# Designing a nanobody against PqqD

The target is coenzyme PQQ synthesis protein D (PqqD) from Magnetospirillum gryphiswaldense: MPTVTPHSIVDQATGPLAVEVSGEVVLMSLERGHYYGLDDIGSHIWSQVAQPVRVADLVARLAADYDGDPAVIESDVLDLLNRLLDHGLLELRTPPPAG

The starting binder is a nanobody: QVQLVESGGGLVQAGGSLRLSCAASGRTDSIIIMGWFRQAPGKERDIVAAIILSDGRTYYADSVKGRFTISRDNAKNTVYLQMNSLKPEDTAVYYCNALLYERGKGLVEPSWGQGTQVTVSS

Numbering runs sequentially along each chain, without antibody-specific conventions. Every structure and binding effect here is computed, and none has been measured.

The binder initially lies across target strands carrying V19, V21, V26, M28 and Y35 to L38. Its third binding loop, CDR3, follows the target backbone at G37 and D39 and reaches helical residues L80, R83 and L84. Each mutant is built on, and compared with, the best design so far, called the incumbent. Substitutions are always in the binder.

## The three binding loops

Mutant 1 changes D to S at position 29, a CDR1 residue with no steady target contact. How does this look for binding?

Result: Unremarkable, with predicted binding about the same. Serine makes no lasting contact either, so the lost charge probably matters little. The starting design stays.

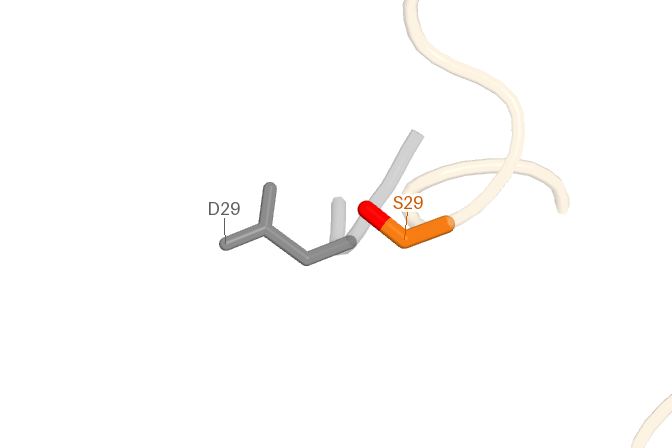
D to S at position 29, with no target residue near enough to draw; close-ups show old side chains in gray, new ones in orange and target residues in blue. In every panel, a dashed line is a polar contact in that particular model; the text follows the consensus of the predictions, so the two can differ.

Mutant 2 changes V to F at position 108 in CDR3. The valine rests on target G37 and shares a backbone hydrogen bond with it. Does this make a weaker binder?

Result: No, it is predicted to be far stronger, and becomes the incumbent. Phenylalanine keeps the bond and extends over target L38 and D39. Glycine has no side chain, so G37 probably leaves a surface that a flat ring covers well.

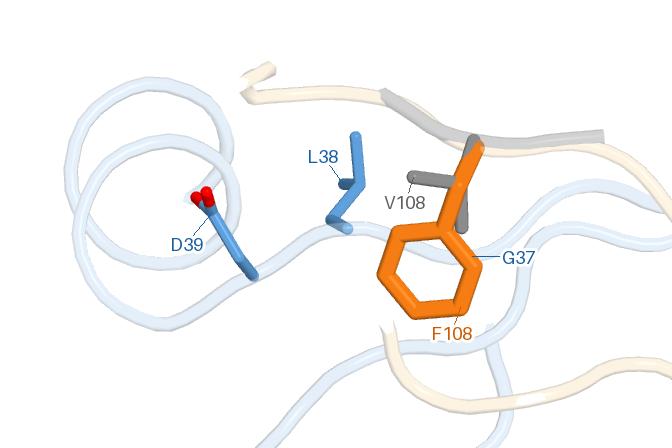
V to F at position 108, beside target G37, L38 and D39.

Mutant 3 changes Y to V at position 59 in CDR2, where tyrosine lies against target M28. Does the association become less stable?

Result: Yes, the predicted association is less stable, so tyrosine stays. Valine still touches M28 but may cover less of it, and binder I47 loses contact with target G33.

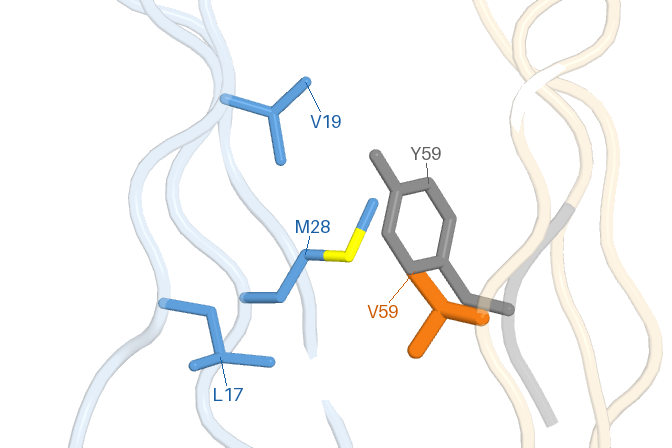
Y to V at position 59, near target L17, V19 and M28.

Mutant 4 combines Y to H at position 59, G to E at 104, G to D at 106 and L to F at 107. The tyrosine touches target M28, both glycines hydrogen-bond to target D39, and the leucine contacts target Y36, L38, L84 and H87. Is it worth ordering over the incumbent?

Result: No, predicted binding drops sharply. Binder D106 forms a salt bridge with target R83 and F107 touches more residues, but E104 has no steady contact and binder R103 loses its salt bridge to target D40. New acids near target D39 and D40 may be repelled, though no single substitution can be blamed.

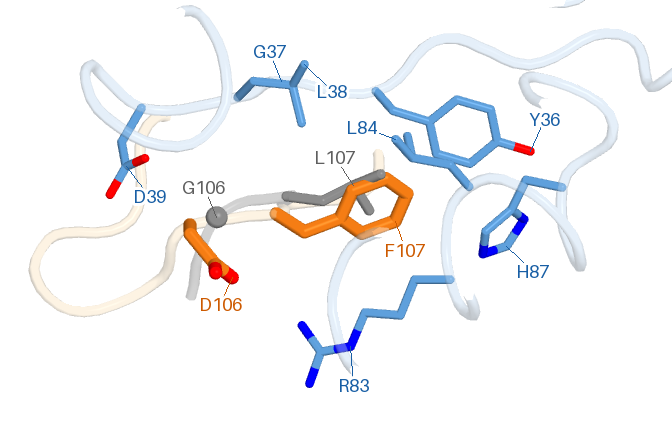
L to F at position 107 and G to D at 106, with target Y36 to D39, R83, L84 and H87.

Mutant 5 changes G to W at position 106 in CDR3, where glycine holds target D39 through backbone hydrogen bonds. Should it be a priority?

Result: Yes, predicted binding rises, and this becomes the incumbent. Tryptophan keeps the backbone pairing and reaches target I41, I45, D76, V77 and L80. Filling this mostly hydrophobic pocket between helices likely outweighs the hydrogen bonds lost by binder K105.

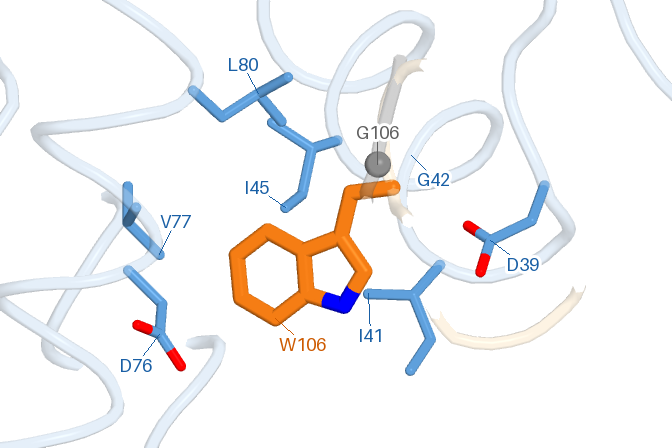
G to W at position 106, among target D39, I41, G42, I45, D76, V77 and L80.

## CDR2 and the target's strands

Mutant 6 changes S to R at position 54 in CDR2, where serine only grazes target V21. What is the outlook for binding?

Result: Predicted binding is essentially unchanged, and serine stays. Arginine touches and hydrogen-bonds to target S22, but a bond at the interface's edge may be little better than one to water.

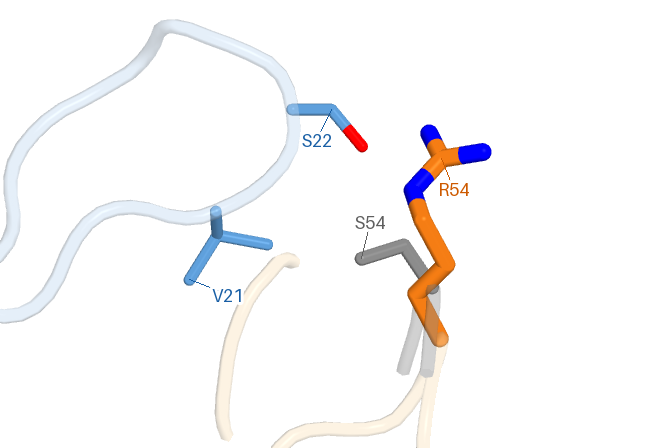
S to R at position 54, beside target V21 and S22.

Mutant 7 changes G to D at position 56, a CDR2 residue without a steady target contact. Is the binder weakened?

Result: Not weaker, just equivalent in the prediction. Aspartate also stays clear of the target, and the few contact shifts elsewhere seem to cancel. The incumbent stands.

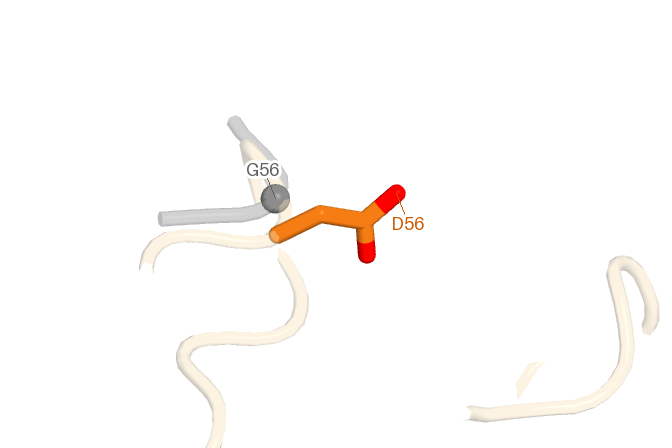
G to D at position 56, with no target residue close enough to show.

Mutant 8 changes F to E at position 108, replacing the ring that covers target G37, L38 and D39. Is the complex destabilized?

Result: Yes, the modelled complex is much less stable, and the mutant is dropped. Glutamate retains the backbone bond but touches only G37. Lost coverage is the likely cause, perhaps compounded by a negative charge near target D39.

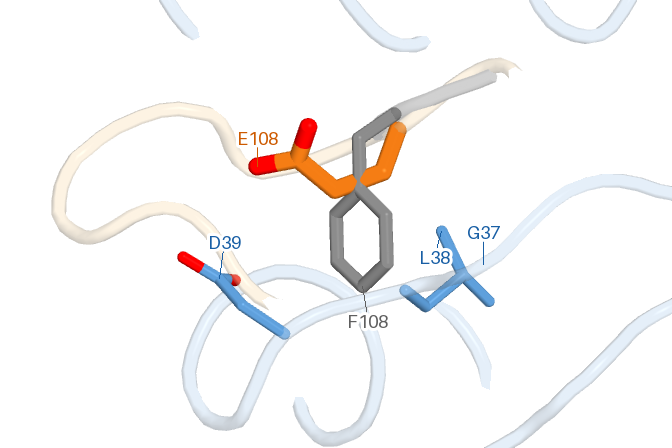
F to E at position 108, alongside target G37, L38 and D39.

Mutant 9 changes G to P at position 35 in CDR1. This glycine's backbone hydrogen-bonds to the target's Y35. Would the mutant bind better or worse?

Result: Much worse, by prediction, so glycine stays. Proline hardly meets the tyrosine, the binder shifts, and binder I33, F37 and I47 all lose contact with it. Proline's ring and constrained backbone probably distort the surface that receives target Y35.

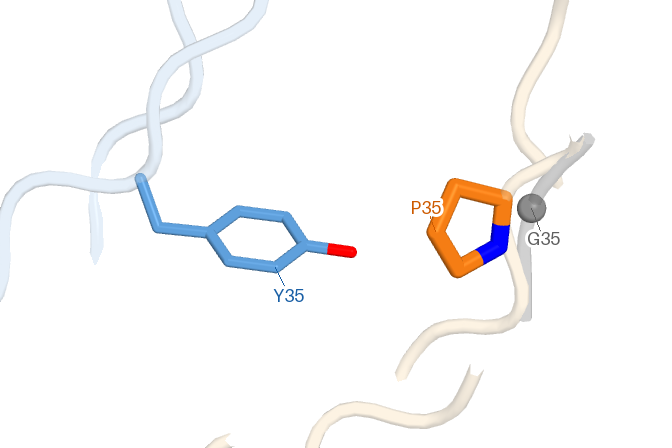
G to P at position 35 near target Y35, with the old binder laid onto the new pose.

Mutant 10 combines G to D at position 56, Y to I at 59, L to P at 100 and G to Y at 104. Binder G56 and L100 have no steady contacts, Y59 touches target V19 and M28, and G104 hydrogen-bonds to target D39. Does this set deserve priority?

Result: Yes, predicted binding improves, and all four substitutions enter the incumbent. Binder I59 keeps M28, Y104 keeps the backbone bond, and D56 and P100 stay off the target. Binder R45 and Y101 gain hydrogen bonds to target G33 and E24, respectively, while binder G35 loses its bond. Proline might stiffen CDR3 usefully, but credit cannot be assigned; D56 alone was neutral.

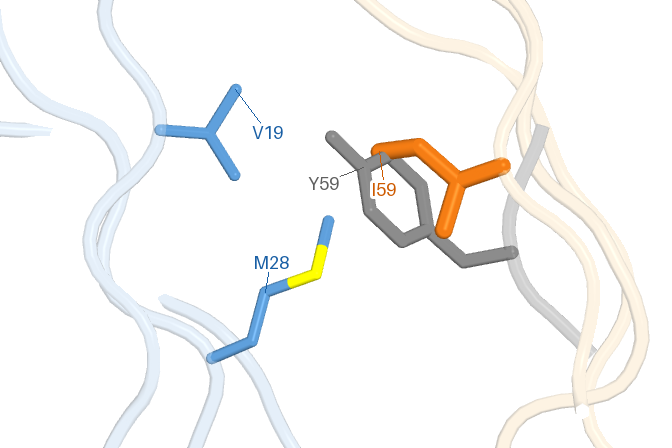
Y to I at position 59, near target V19 and M28.

## CDR3 along target residues 34 to 39

Mutant 11 changes F to V at position 108, restoring the starting residue where the ring spans target G37 to D39. How does binding fare?

Result: Poorly; predicted binding deteriorates greatly, and phenylalanine stays. Valine keeps the G37 bond but no longer reaches L38 or D39. The ring evidently still matters after the intervening substitutions.

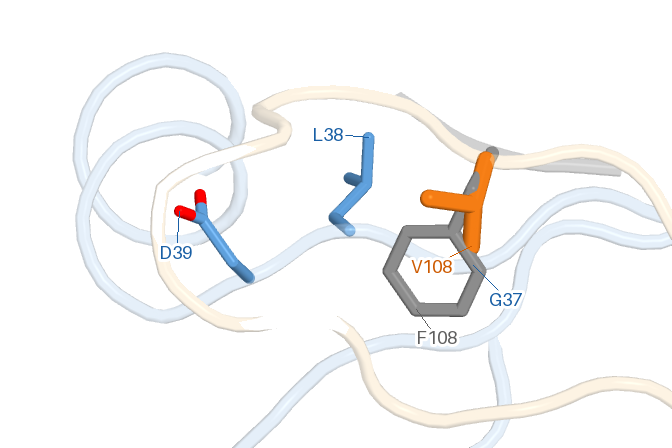
F to V at position 108, next to target G37, L38 and D39.

Mutant 12 changes N to M at position 97, at the base of CDR3. Asparagine both touches and hydrogen-bonds to target Y35. Does the swap weaken the binder?

Result: Yes, it is predicted to be far weaker and is set aside. No reliable binding arrangement emerges, so its contacts are unknown. Methionine is longer and a poor hydrogen-bond partner, which may not suit the space beside Y35.

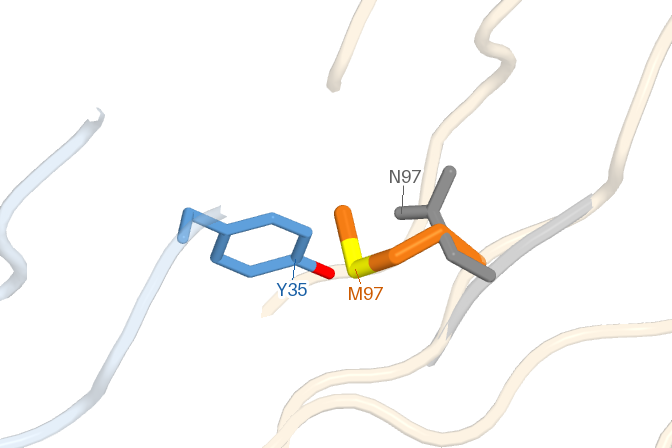
N to M at position 97 near target Y35, with the mutant laid onto the earlier design's pose.

Mutant 13 changes F to Q at position 108, putting a neutral amide where the ring meets target G37, L38 and D39. Does the association lose stability?

Result: Yes, computed stability falls steeply, and the incumbent stays. Like glutamate, glutamine holds only G37. Since it is uncharged, losing the ring seems enough to explain both results.

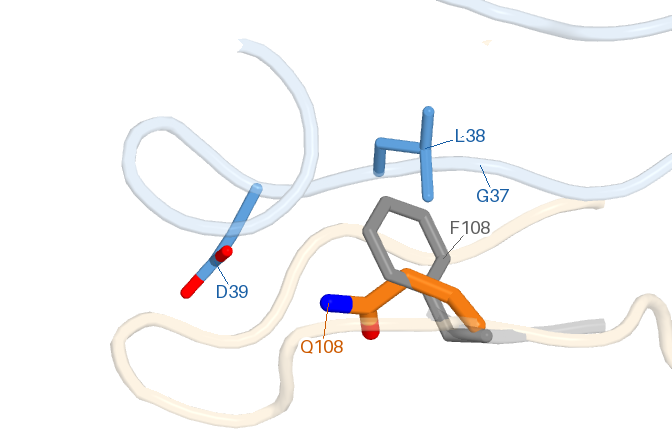
F to Q at position 108, by target G37, L38 and D39.

Mutant 14 changes P to F at position 110 in CDR3, where proline sits against target H34 and Y35. Is this a better one to order?

Result: No, expected binding drops a long way, and proline stays. Phenylalanine touches target V26, Y35 and Y36 and pairs with the Y35 backbone, but binder N97 loses its hold on that tyrosine. The bulky ring probably rearranges the loop's base at a cost the new contacts cannot repay.

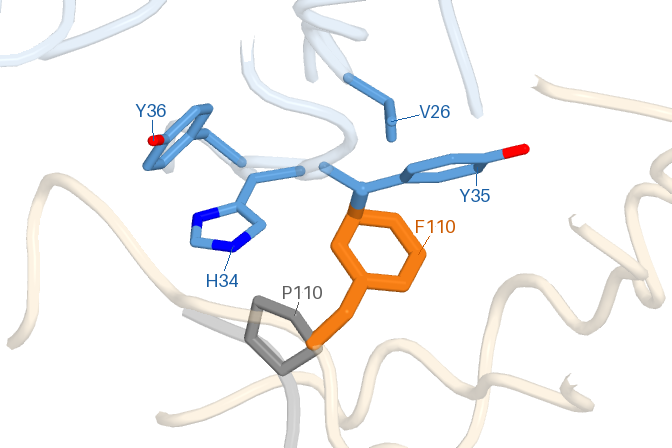
P to F at position 110, with target V26, H34, Y35 and Y36.

Mutant 15 changes L to Q at position 107 in CDR3. Leucine nestles among target Y36, L38, L80, R83 and L84, and its backbone bonds to R83. Should this be made first?

Result: No, predicted binding falls sharply, so leucine is kept. Glutamine retains only Y36, and the binder shifts on the target. A polar amide likely cannot replace leucine in this largely oily hollow.

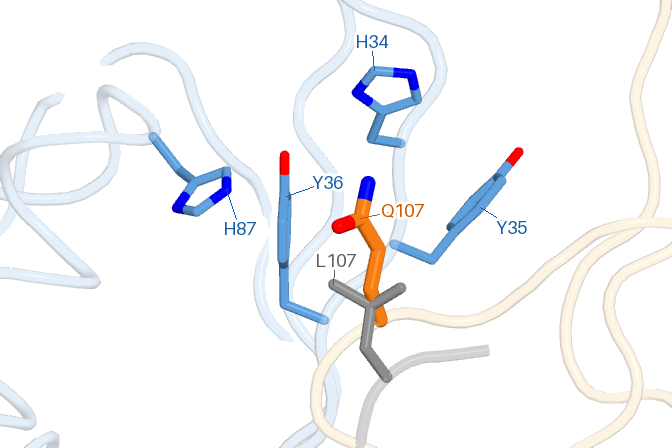
L to Q at position 107 near target H34, Y35, Y36 and H87, with the old binder laid onto the new pose.

## The CDR2 edge and the CDR3 contacts

Mutant 16 changes S to I at position 54, where serine brushes target V21 and S22. How does a hydrophobic residue look here?

Result: Much the same, with predicted binding unchanged and serine retained. Isoleucine skims the same two residues. Together with the arginine result, this suggests a position too peripheral to contribute much.

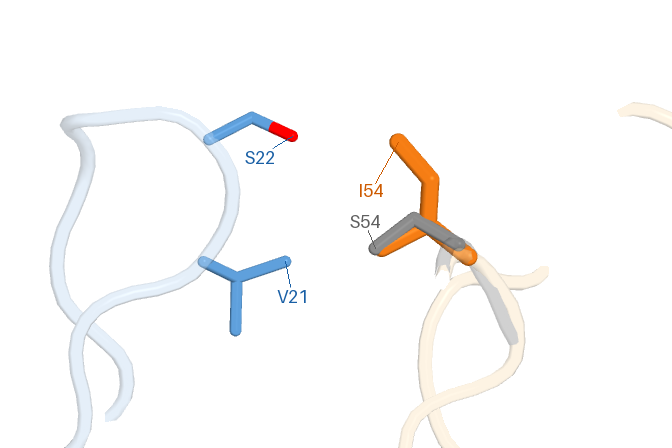
S to I at position 54, next to target V21 and S22.

Mutant 17 changes F to W at position 108, enlarging the ring on target G37, L38 and D39. Is the binder weaker for it?

Result: Yes, weaker in the prediction, so phenylalanine stays. Tryptophan keeps those contacts and adds target E24, but binder Y101 loses its contacts with E24 and D39. The larger ring appears to crowd out its neighbour.

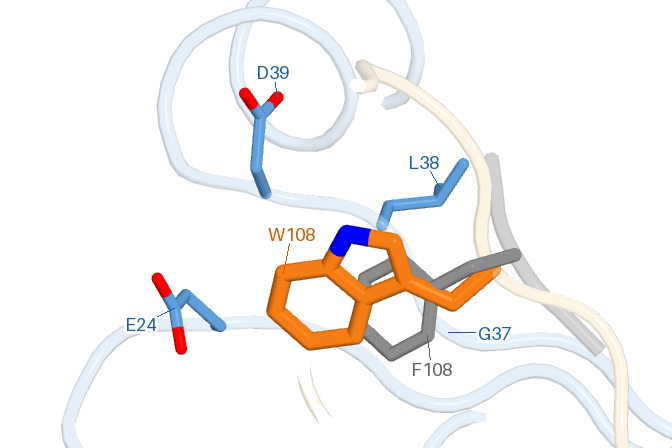
W replacing F at position 108, with target E24, G37, L38 and D39.

Mutant 18 changes F to Y at position 108, adding a hydroxyl to the ring over target G37 to D39. Does stability suffer?

Result: No, predicted stability is about the same, and the incumbent is kept. Tyrosine retains the backbone bond and covers G37 and L38, though not D39. Its similar ring probably does the same job.

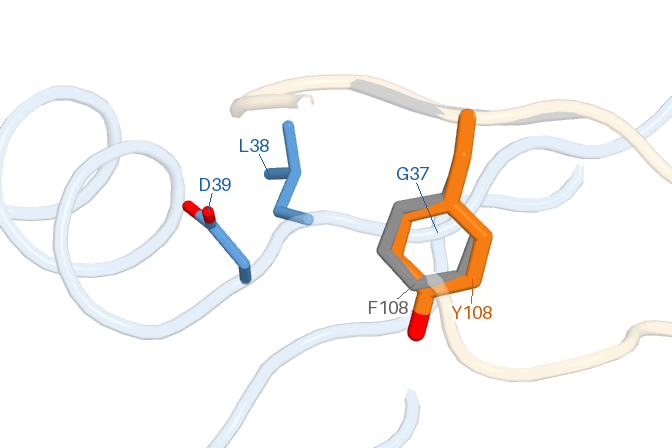
F to Y at position 108, against target G37, L38 and D39.

Mutant 19 combines N to I at position 97, E to D at 102, L to F at 107 and F to H at 108. Binder N97 bonds to target Y35, E102 grazes target D39, L107 fills the hollow by target L80 and L84, and F108 covers target G37 to D39. Would it bind better or worse?

Result: Far worse, according to the prediction. Binder I97 and D102 have no steady contacts, F107 moves to target H34, Y36 and H87, and H108 pairs with target Y35 instead of G37. CDR3 seems to have slipped along the strand, though the responsible substitution cannot be isolated.

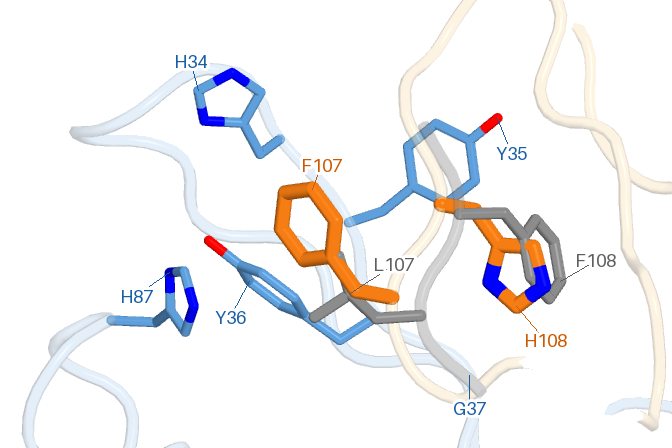
L to F at position 107 and F to H at 108 near target H34 to G37 and H87, with the old binder laid onto the new pose.

## The whole interface

The best design is mutant 10: QVQLVESGGGLVQAGGSLRLSCAASGRTDSIIIMGWFRQAPGKERDIVAAIILSDDRTIYADSVKGRFTISRDNAKNTVYLQMNSLKPEDTAVYYCNALPYERYKWLFEPSWGQGTQVTVSS

It carries D56, I59, P100, Y104, W106 and F108. It is predicted to bind far better than the starting design, and its interface is modelled with confidence.

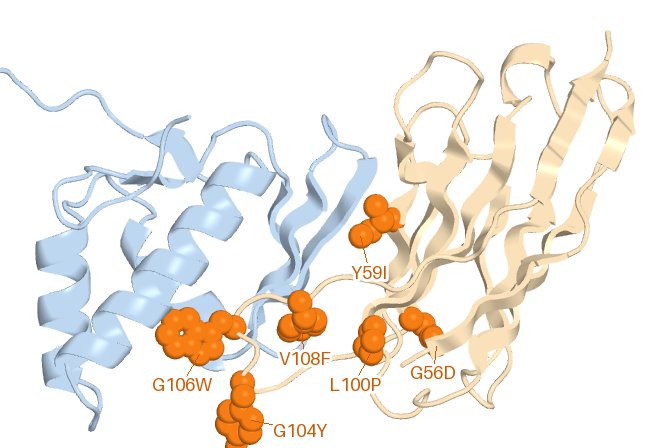
The final complex, with the target in pale blue, the binder in pale orange and side chains that differ from the start as orange spheres.

The predictions favor a CDR3 that pairs with the target backbone at G37 and D39 while placing three hydrophobic side chains. These are tryptophan at binder position 106 between the helices, leucine at 107 against target L38, L80 and L84, and phenylalanine or tyrosine at 108 over target G37.

They also favor preserving the surroundings of target Y35, with a small glycine at binder position 35, a hydrogen-bonding asparagine at 97 and a compact proline at 110. Position 59 supplies a hydrophobic contact with target M28, through tyrosine or, in the final combination, isoleucine. Positions 29, 54 and 56 appear indifferent to the substitutions tried.

The predictions argue against valine, glutamate, glutamine or the oversized tryptophan at 108, a polar residue at 107, valine at 59, and added bulk around target Y35. Extra contacts are not favored when they displace those the binder already relies on.